Substitutions in a minibinder against a DUF458 domain-containing protein

The target is a DUF458 domain-containing protein: MFILIFKDIKGNRIDPLLHTSSLLKIHPQLKIYIGSDSQNLGKKTVYCTVIAYRFGNKGVHYIFNKKSQLLITDIWNRLWHEAELSLDTAVWLNEKLKVKIEIDMDYNYDETHKSFKLISAAKGWANSLGYKVNIKPQIQVATRAADYNCK

The starting binder is: MSELEKAFEQFSKATDKLKKILKGKEIDNKKLEEILDKTKIDIHELEDGDGYILEKDNFPFILEV

Modelled complex:
């Protein structure tokens, strides 16, 4: 069973199902974005996954998971796991609440062949599950918060 | 969720003023500090300069500029 523990800035546990359903009752037009980021810190790789709630042009609220695991030195495996965390979260949340979710992926196009294949595979996977993917230069909101909280 | 709704309402009321100040080519730090003190909002700049993390009553928000 997949369960990430989400929390607010003070570290209080937030139930993402209850939190999301409560926000939708108050703001039925809000848009939901999920994204992840990672950082290697010493002997650990830290992942942060964000569920972000956009309220029109008034701003975005978010909750996040932060976890550490054994160091991943292969950058491509680390970046792929970011996509896995985001999509597992989106699938789980959508199965429970039937909400439209967009996926933010903080991958840049570059000239290397391997980077292009990663971007294409991750986007294709998310699209095949029915999620719109936002890749730079499209606006990123969940990955921005994930990067901030990953440090 | 009453606490989050209160925080969002106070954040939302400040949004237009904050965006106006933060979009300026030279940010008026005195006006910015006055609004942040009045609303009890903490602000942190995102690295790429496209936005800010705001904190109100333990709830995080992103302000896109």
């Amino acid at each position: 069973m997949f369960i990430l523990i989400f929390k607010d800035i003070k570290g209080n546990r937030i139930d993402p199902l209850l939190h999301t359903s409560s926000l939708l009752k108050i703001h039925p037009q809000l848009k939901i974005y999920i994204g992840s980021d990672s950082q290697n810190l010493g002997k650990k790789t830290v992942y942060c996954t964000v569920i972000a709630y956009r309220f029109g042009n008034k701003g975005v609220h978010y909750i996040f998971n932060k976890k550490s695991q054994l160091l991943i030195t292969d950058i491509w495996n680390r970046l792929w796991h970011e996509a896995e965390l985001s999509l597992d979260t989106a699938v789980w949340l959508n199965e429970k609440l039937k909400v439209k979710i967009e996926i933010d992926m903080d991958y840049n196009y570059d000239e290397t062949h391997k980077s292009f294949k990663l971007i294409s595979a991750a986007k294709g996977w998310a699209n095949s599950l029915g999620y719109k993917v936002n890749i730079k230069p499209q606006i990123q909101v969940a990955t921005r918060a994930a990067d901030y909280n990953c440090k | 969720m009453s606490e989050l709704e209160k925080a969002f309402e106070q954040f939302s009321k400040a949004t237009d003023k904050l965006k106006k100040i933060l979009k300026g080519k030279e940010i008026d730090n005195k006006k910015l500090e006055e609004i942040l003190d009045k609303t009890k909002i903490d602000i942190h700049e995102l690295e790429d300069g496209d936005g800010y993390i705001l904190e109100k009553d333990n709830f995080p928000f992103i302000l896109e500029v």

All structures and binding effects here are computed estimates that would need experiments to confirm them.

1. Q: How would you describe the impact of the binder substitutions K19Y and N58V on binding? A: Strongly negative, by prediction. In the parent sequence (the best design so far), helix 1 residue K19 hydrogen-bonds to the backbone of target N57, while loop residue N58 bonds to and rests against target K10. The variant cannot be placed reliably on the target. Losing either polar contact could contribute.

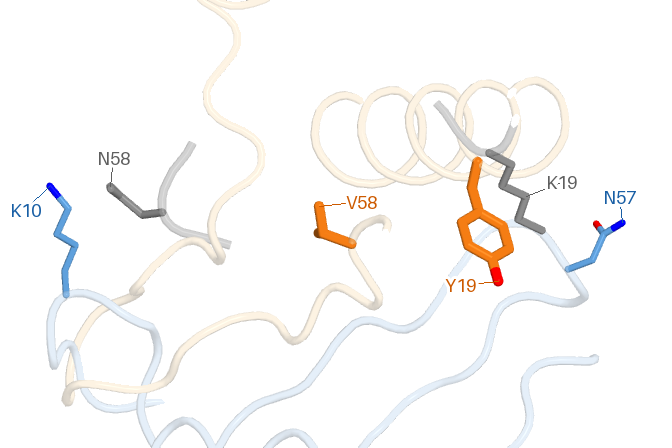
K19Y and N58V are overlaid on the parent pose near target K10 and N57, with old side chains gray, new ones orange and target residues blue. Dashes in these pictures mark polar contacts in a single prediction; the text counts only contacts that most of the models share.

2. Q: Suppose someone swaps in F61H. Is that an upgrade for binding? A: No, a predicted downgrade. Binder F61, on strand 3, lies against target V60 and H61, and the variant's docking is uncertain. A smaller, more polar ring probably suits this patch less well.

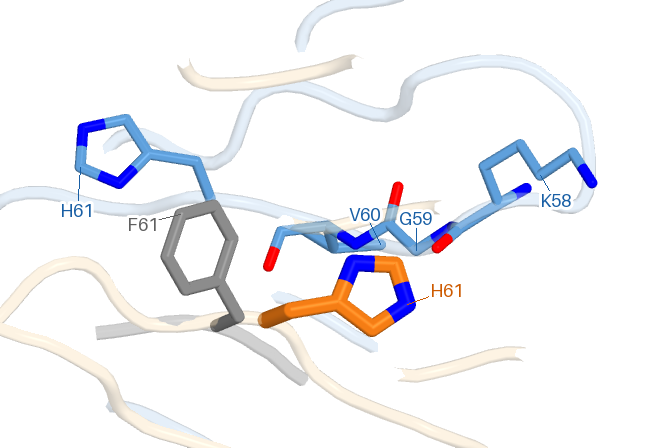
F61H is overlaid on the parent pose beside target V60 and H61.

3. Q: Which direction does affinity move with D16W and K19A? A: Sharply downward, as computed. In helix 1, D16 only grazes target K58, while K19 bonds to the backbone of target N57. No dependable complex emerges with the new pair. K19 is replaced in both this variant and the first, but never alone, so its role remains unproven.

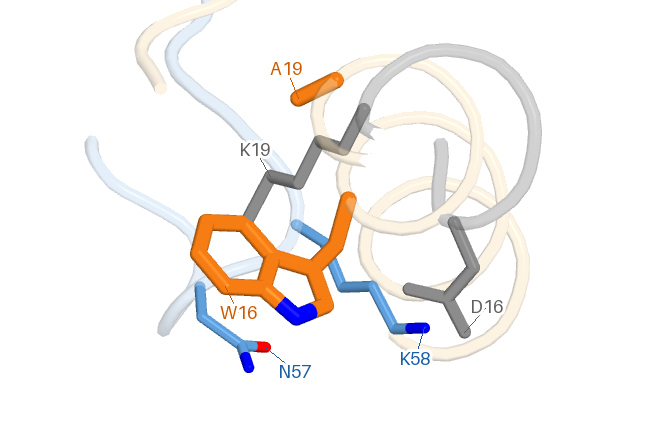
D16W and K19A are overlaid on the parent pose near target N57 and K58.

4. Q: How would you describe the impact of E64D on binding? A: Negligible, by prediction, so E64 stays. This strand 3 glutamate forms a salt bridge with target R54. The shorter aspartate keeps it and adds another with target R144, suggesting that either acid serves here.

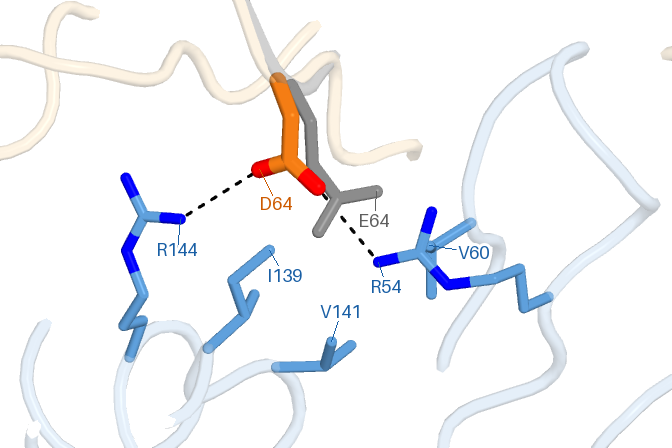
E64D is shown with target R54, V141 and R144.

5. Q: Would swapping in E55Y be an upgrade for binding? A: No, the prediction is more of a wash, and E55 stays. Both side chains lean on target I9 from strand 2, so the charge seems dispensable. Elsewhere, binder L46 gains contact with target Y148 as binder P60 loses contact with target I9.

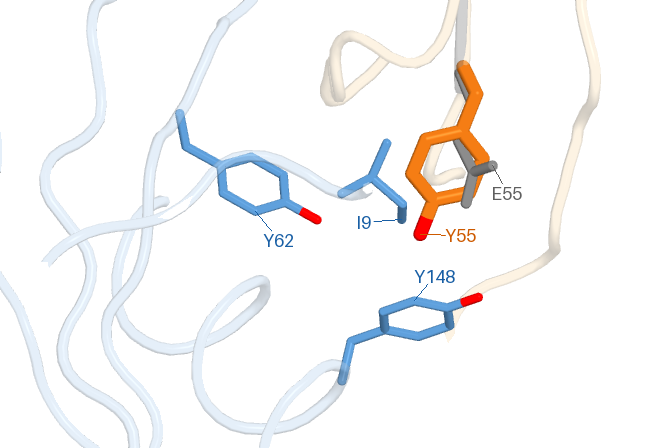
E55Y appears with target I9, Y62 and Y148.

6. Q: Which direction does affinity move with I62L? A: Upward, as computed, and I62L joins the parent sequence. This strand 3 residue keeps its backbone hydrogen bond with target V60 and its packing against target V60 and V141, but leaves target Y62. Binder L46 gains contact with target Y148, and the backbone of binder D50 bonds to target R144. Moving the side-chain branch outward may let the nearby loop settle better.

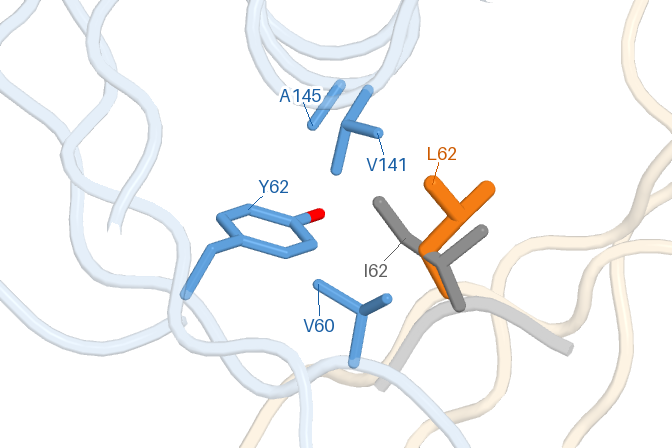
I62L is shown among target V60, Y62, V141 and A145.

7. Q: How would you describe the impact of L4I with E5P? A: Negative for predicted binding. In helix 1, position 4 trades target L23 and H61 for H19, and position 5 loses its hold on target I26. Binder L46 also leaves target R144. Proline lacks a backbone NH and may disturb the helix, though neither substitution is tested alone.

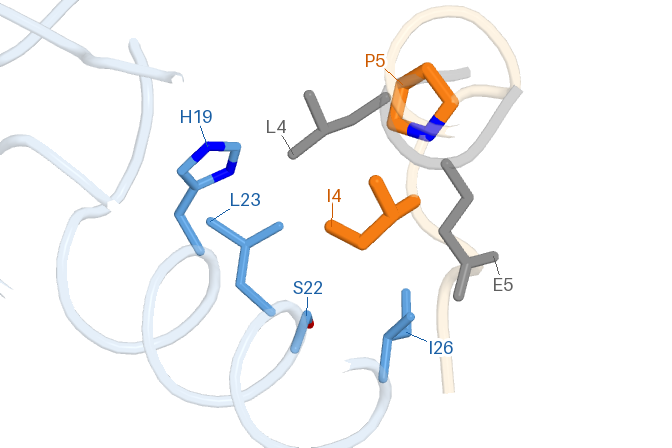
L4I and E5P appear near target H19, L23 and I26, with the parent overlaid on the variant's pose.

8. Q: Suppose someone swaps in P60V. Is that an upgrade for binding? A: No, a large predicted downgrade. On strand 3, P60 nestles against target I9 and Y62, and its backbone bonds to target H61 and Y62. With valine, no convincing bound arrangement appears. Proline's ring may hold the backbone in the shape those bonds need.

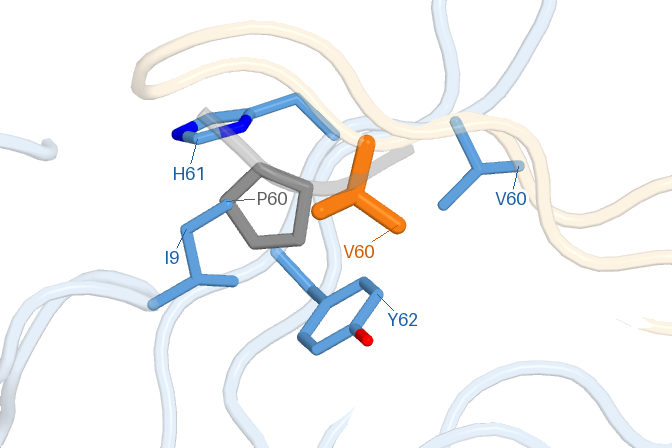
P60V is overlaid on the parent pose beside target I9, H61 and Y62.

9. Q: Which direction does affinity move with L62Y? A: Downward, as modelled. Tyrosine keeps the contacts with target V60 but leaves target V141 to touch and hydrogen-bond with target R144. Binder L46 and D48 lose their contacts with that arginine, and binder D50 exchanges its backbone bond to it for simple packing. The larger ring seems to engage R144 at the loop's expense.

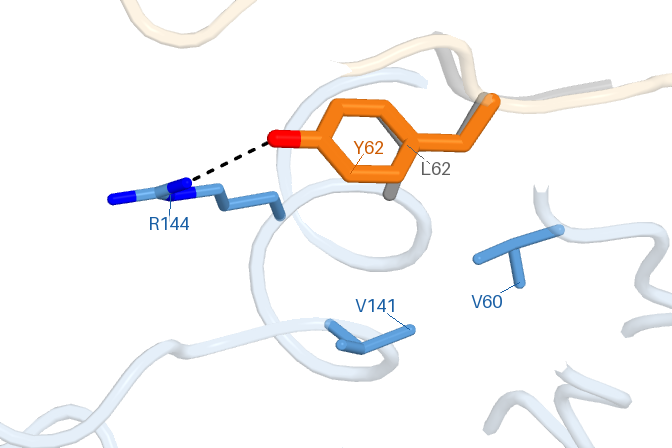
L62Y is shown with target V60, V141 and R144.

10. Q: How would you describe the impact of L62F with E64W? A: Strongly negative for predicted binding. In the parent sequence, L62 sits against target V60 and V141, and E64 pairs with target R54. The variant has no trustworthy placement. Crowding on strand 3, loss of the charge, or both could be responsible.

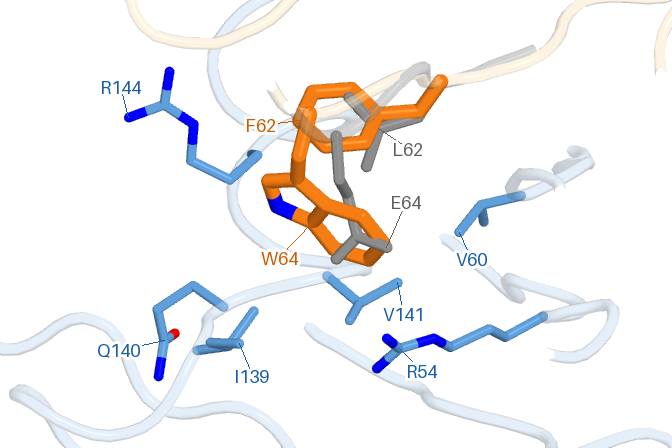
L62F and E64W appear with target R54, V60, V141 and R144.

11. Q: Would swapping in T15H be an upgrade for binding? A: Yes, a predicted upgrade, and it is carried forward. This helix 1 position still rests against target K58, but its hydrogen bond moves from the backbone of target K58 to that of target N57. Histidine's longer reach may give a better fit.

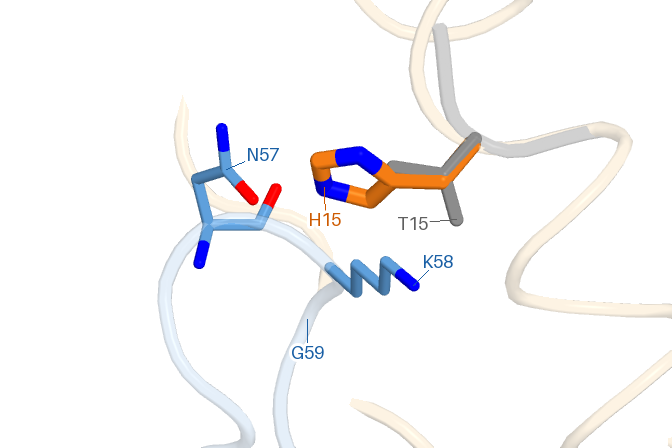
T15H is shown beside target N57, K58 and G59.

12. Q: Which direction does affinity move with K56Y and N58Q? A: Upward, as computed, and both enter the parent sequence. Position 56, on strand 2, makes no lasting target contact before or after. In the loop, Q58 keeps the backbone bond with target I9 and the packing against target K10, and also reaches target D8. Binder D57 gains a salt bridge with target K10, and binder F8 gains contact with target L23 and H61. The loop may sit better, but the credit cannot be assigned to either substitution.

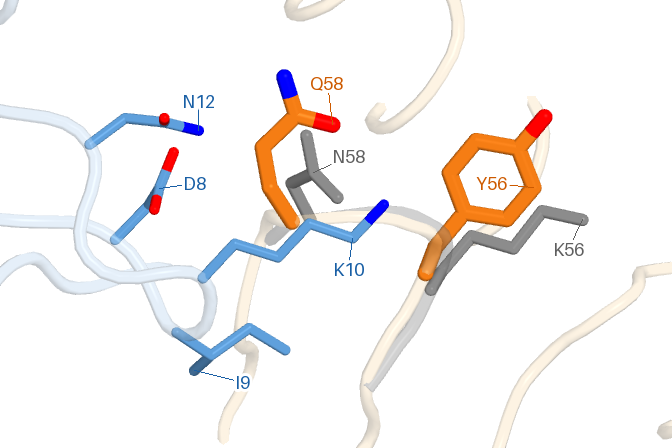
K56Y and N58Q appear with target D8, I9, K10 and N12.

13. Q: How would you describe the impact of D50R on binding? A: Strongly negative, by prediction. The backbone of loop residue D50 bonds to target R144, whereas the new arginine finds no stable partner and the binder shifts on the target. A positive charge in this acidic loop plausibly repels R144.

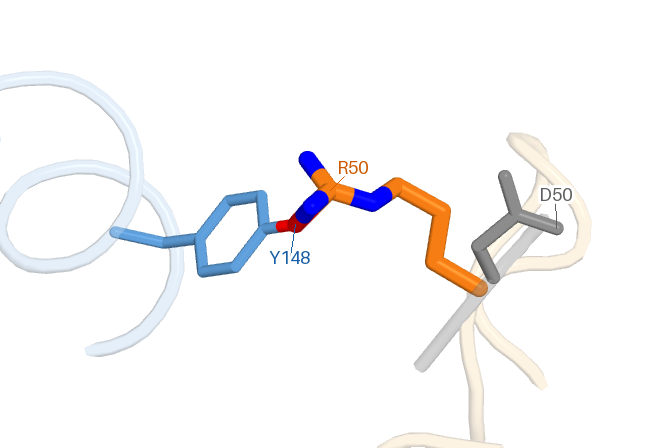
D50R appears with target Y148, with the parent overlaid on the variant's pose.

14. Q: Suppose someone swaps in F8V. Is that an upgrade for binding? A: Yes, a predicted upgrade, and it joins the parent sequence. From helix 1, phenylalanine touches target L23, H27, F55 and H61, while valine keeps only F55. The contacts do not explain the gain, though a smaller side chain might relieve crowding.

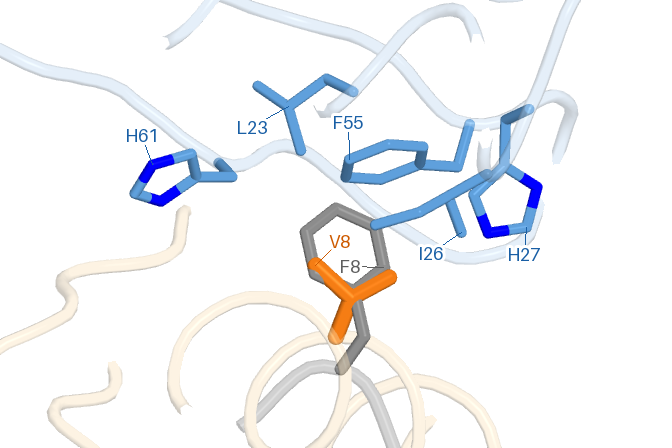
F8V is shown among target L23, H27, F55 and H61.

15. Q: Which direction does affinity move with D57E? A: Nowhere; predicted affinity stays roughly put, and D57 remains. The loop aspartate forms a salt bridge with target K10, whereas the longer glutamate only brushes target I9 and K10. That bridge apparently contributes little.

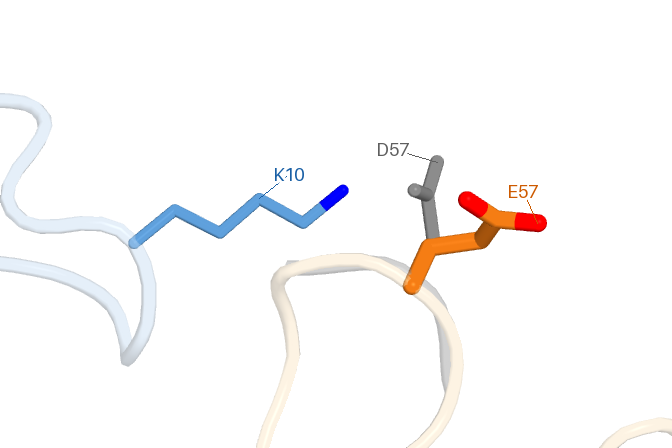
D57E is shown beside target K10.

16. Q: How would you describe the impact of F59P on binding? A: Strongly negative, by prediction. On strand 3, F59 lies against target H61, and the variant has no well-defined binding mode. Proline removes the aromatic ring and, directly before binder P60, may distort the strand.

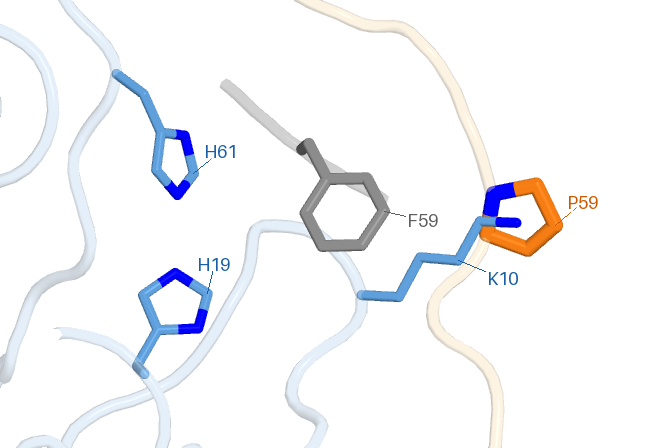
F59P is overlaid on the parent pose near target K10, H19 and H61.

The best design carries F8V, T15H, K56Y, N58Q and I62L, and is predicted to bind far better than the start, with a confidently modelled interface: MSELEKAVEQFSKAHDKLKKILKGKEIDNKKLEEILDKTKIDIHELEDGDGYILEYDQFPFLLEV

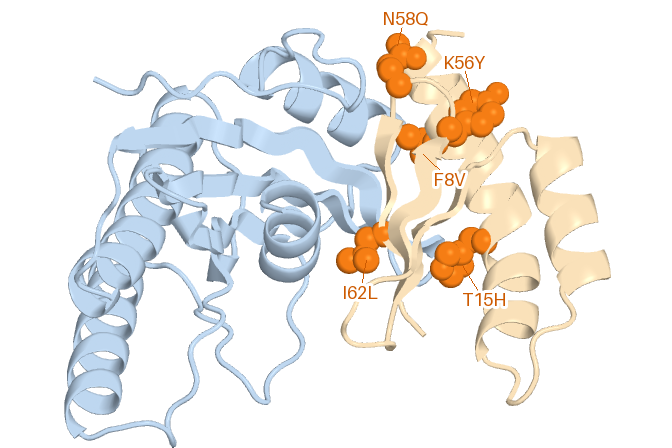
The final complex shows the target in pale blue and the binder in pale orange, with side chains that differ from the start as orange spheres.

The predictions favor a binder whose strand 3 pairs its backbone with target V60 and Y62. That strand does best with phenylalanines at 59 and 61, proline at 60, and leucine rather than isoleucine or tyrosine at 62. Either acid at binder position 64 can pair with target R54, and an acidic loop containing binder D48 and D50 suits target R144.

On helix 1, the predictions favor a small hydrophobic residue at 8 against target F55, and histidine at 15 reaching the backbone of target N57. Binder Y56 and Q58 are favored as a pair, with Q58 meeting target D8, I9 and K10. They argue against proline at binder position 59, valine at 60, histidine at 61 and arginine at 50. The pairs K19Y/N58V, D16W/K19A, L4I/E5P and L62F/E64W are also disfavored, although their individual effects remain unknown.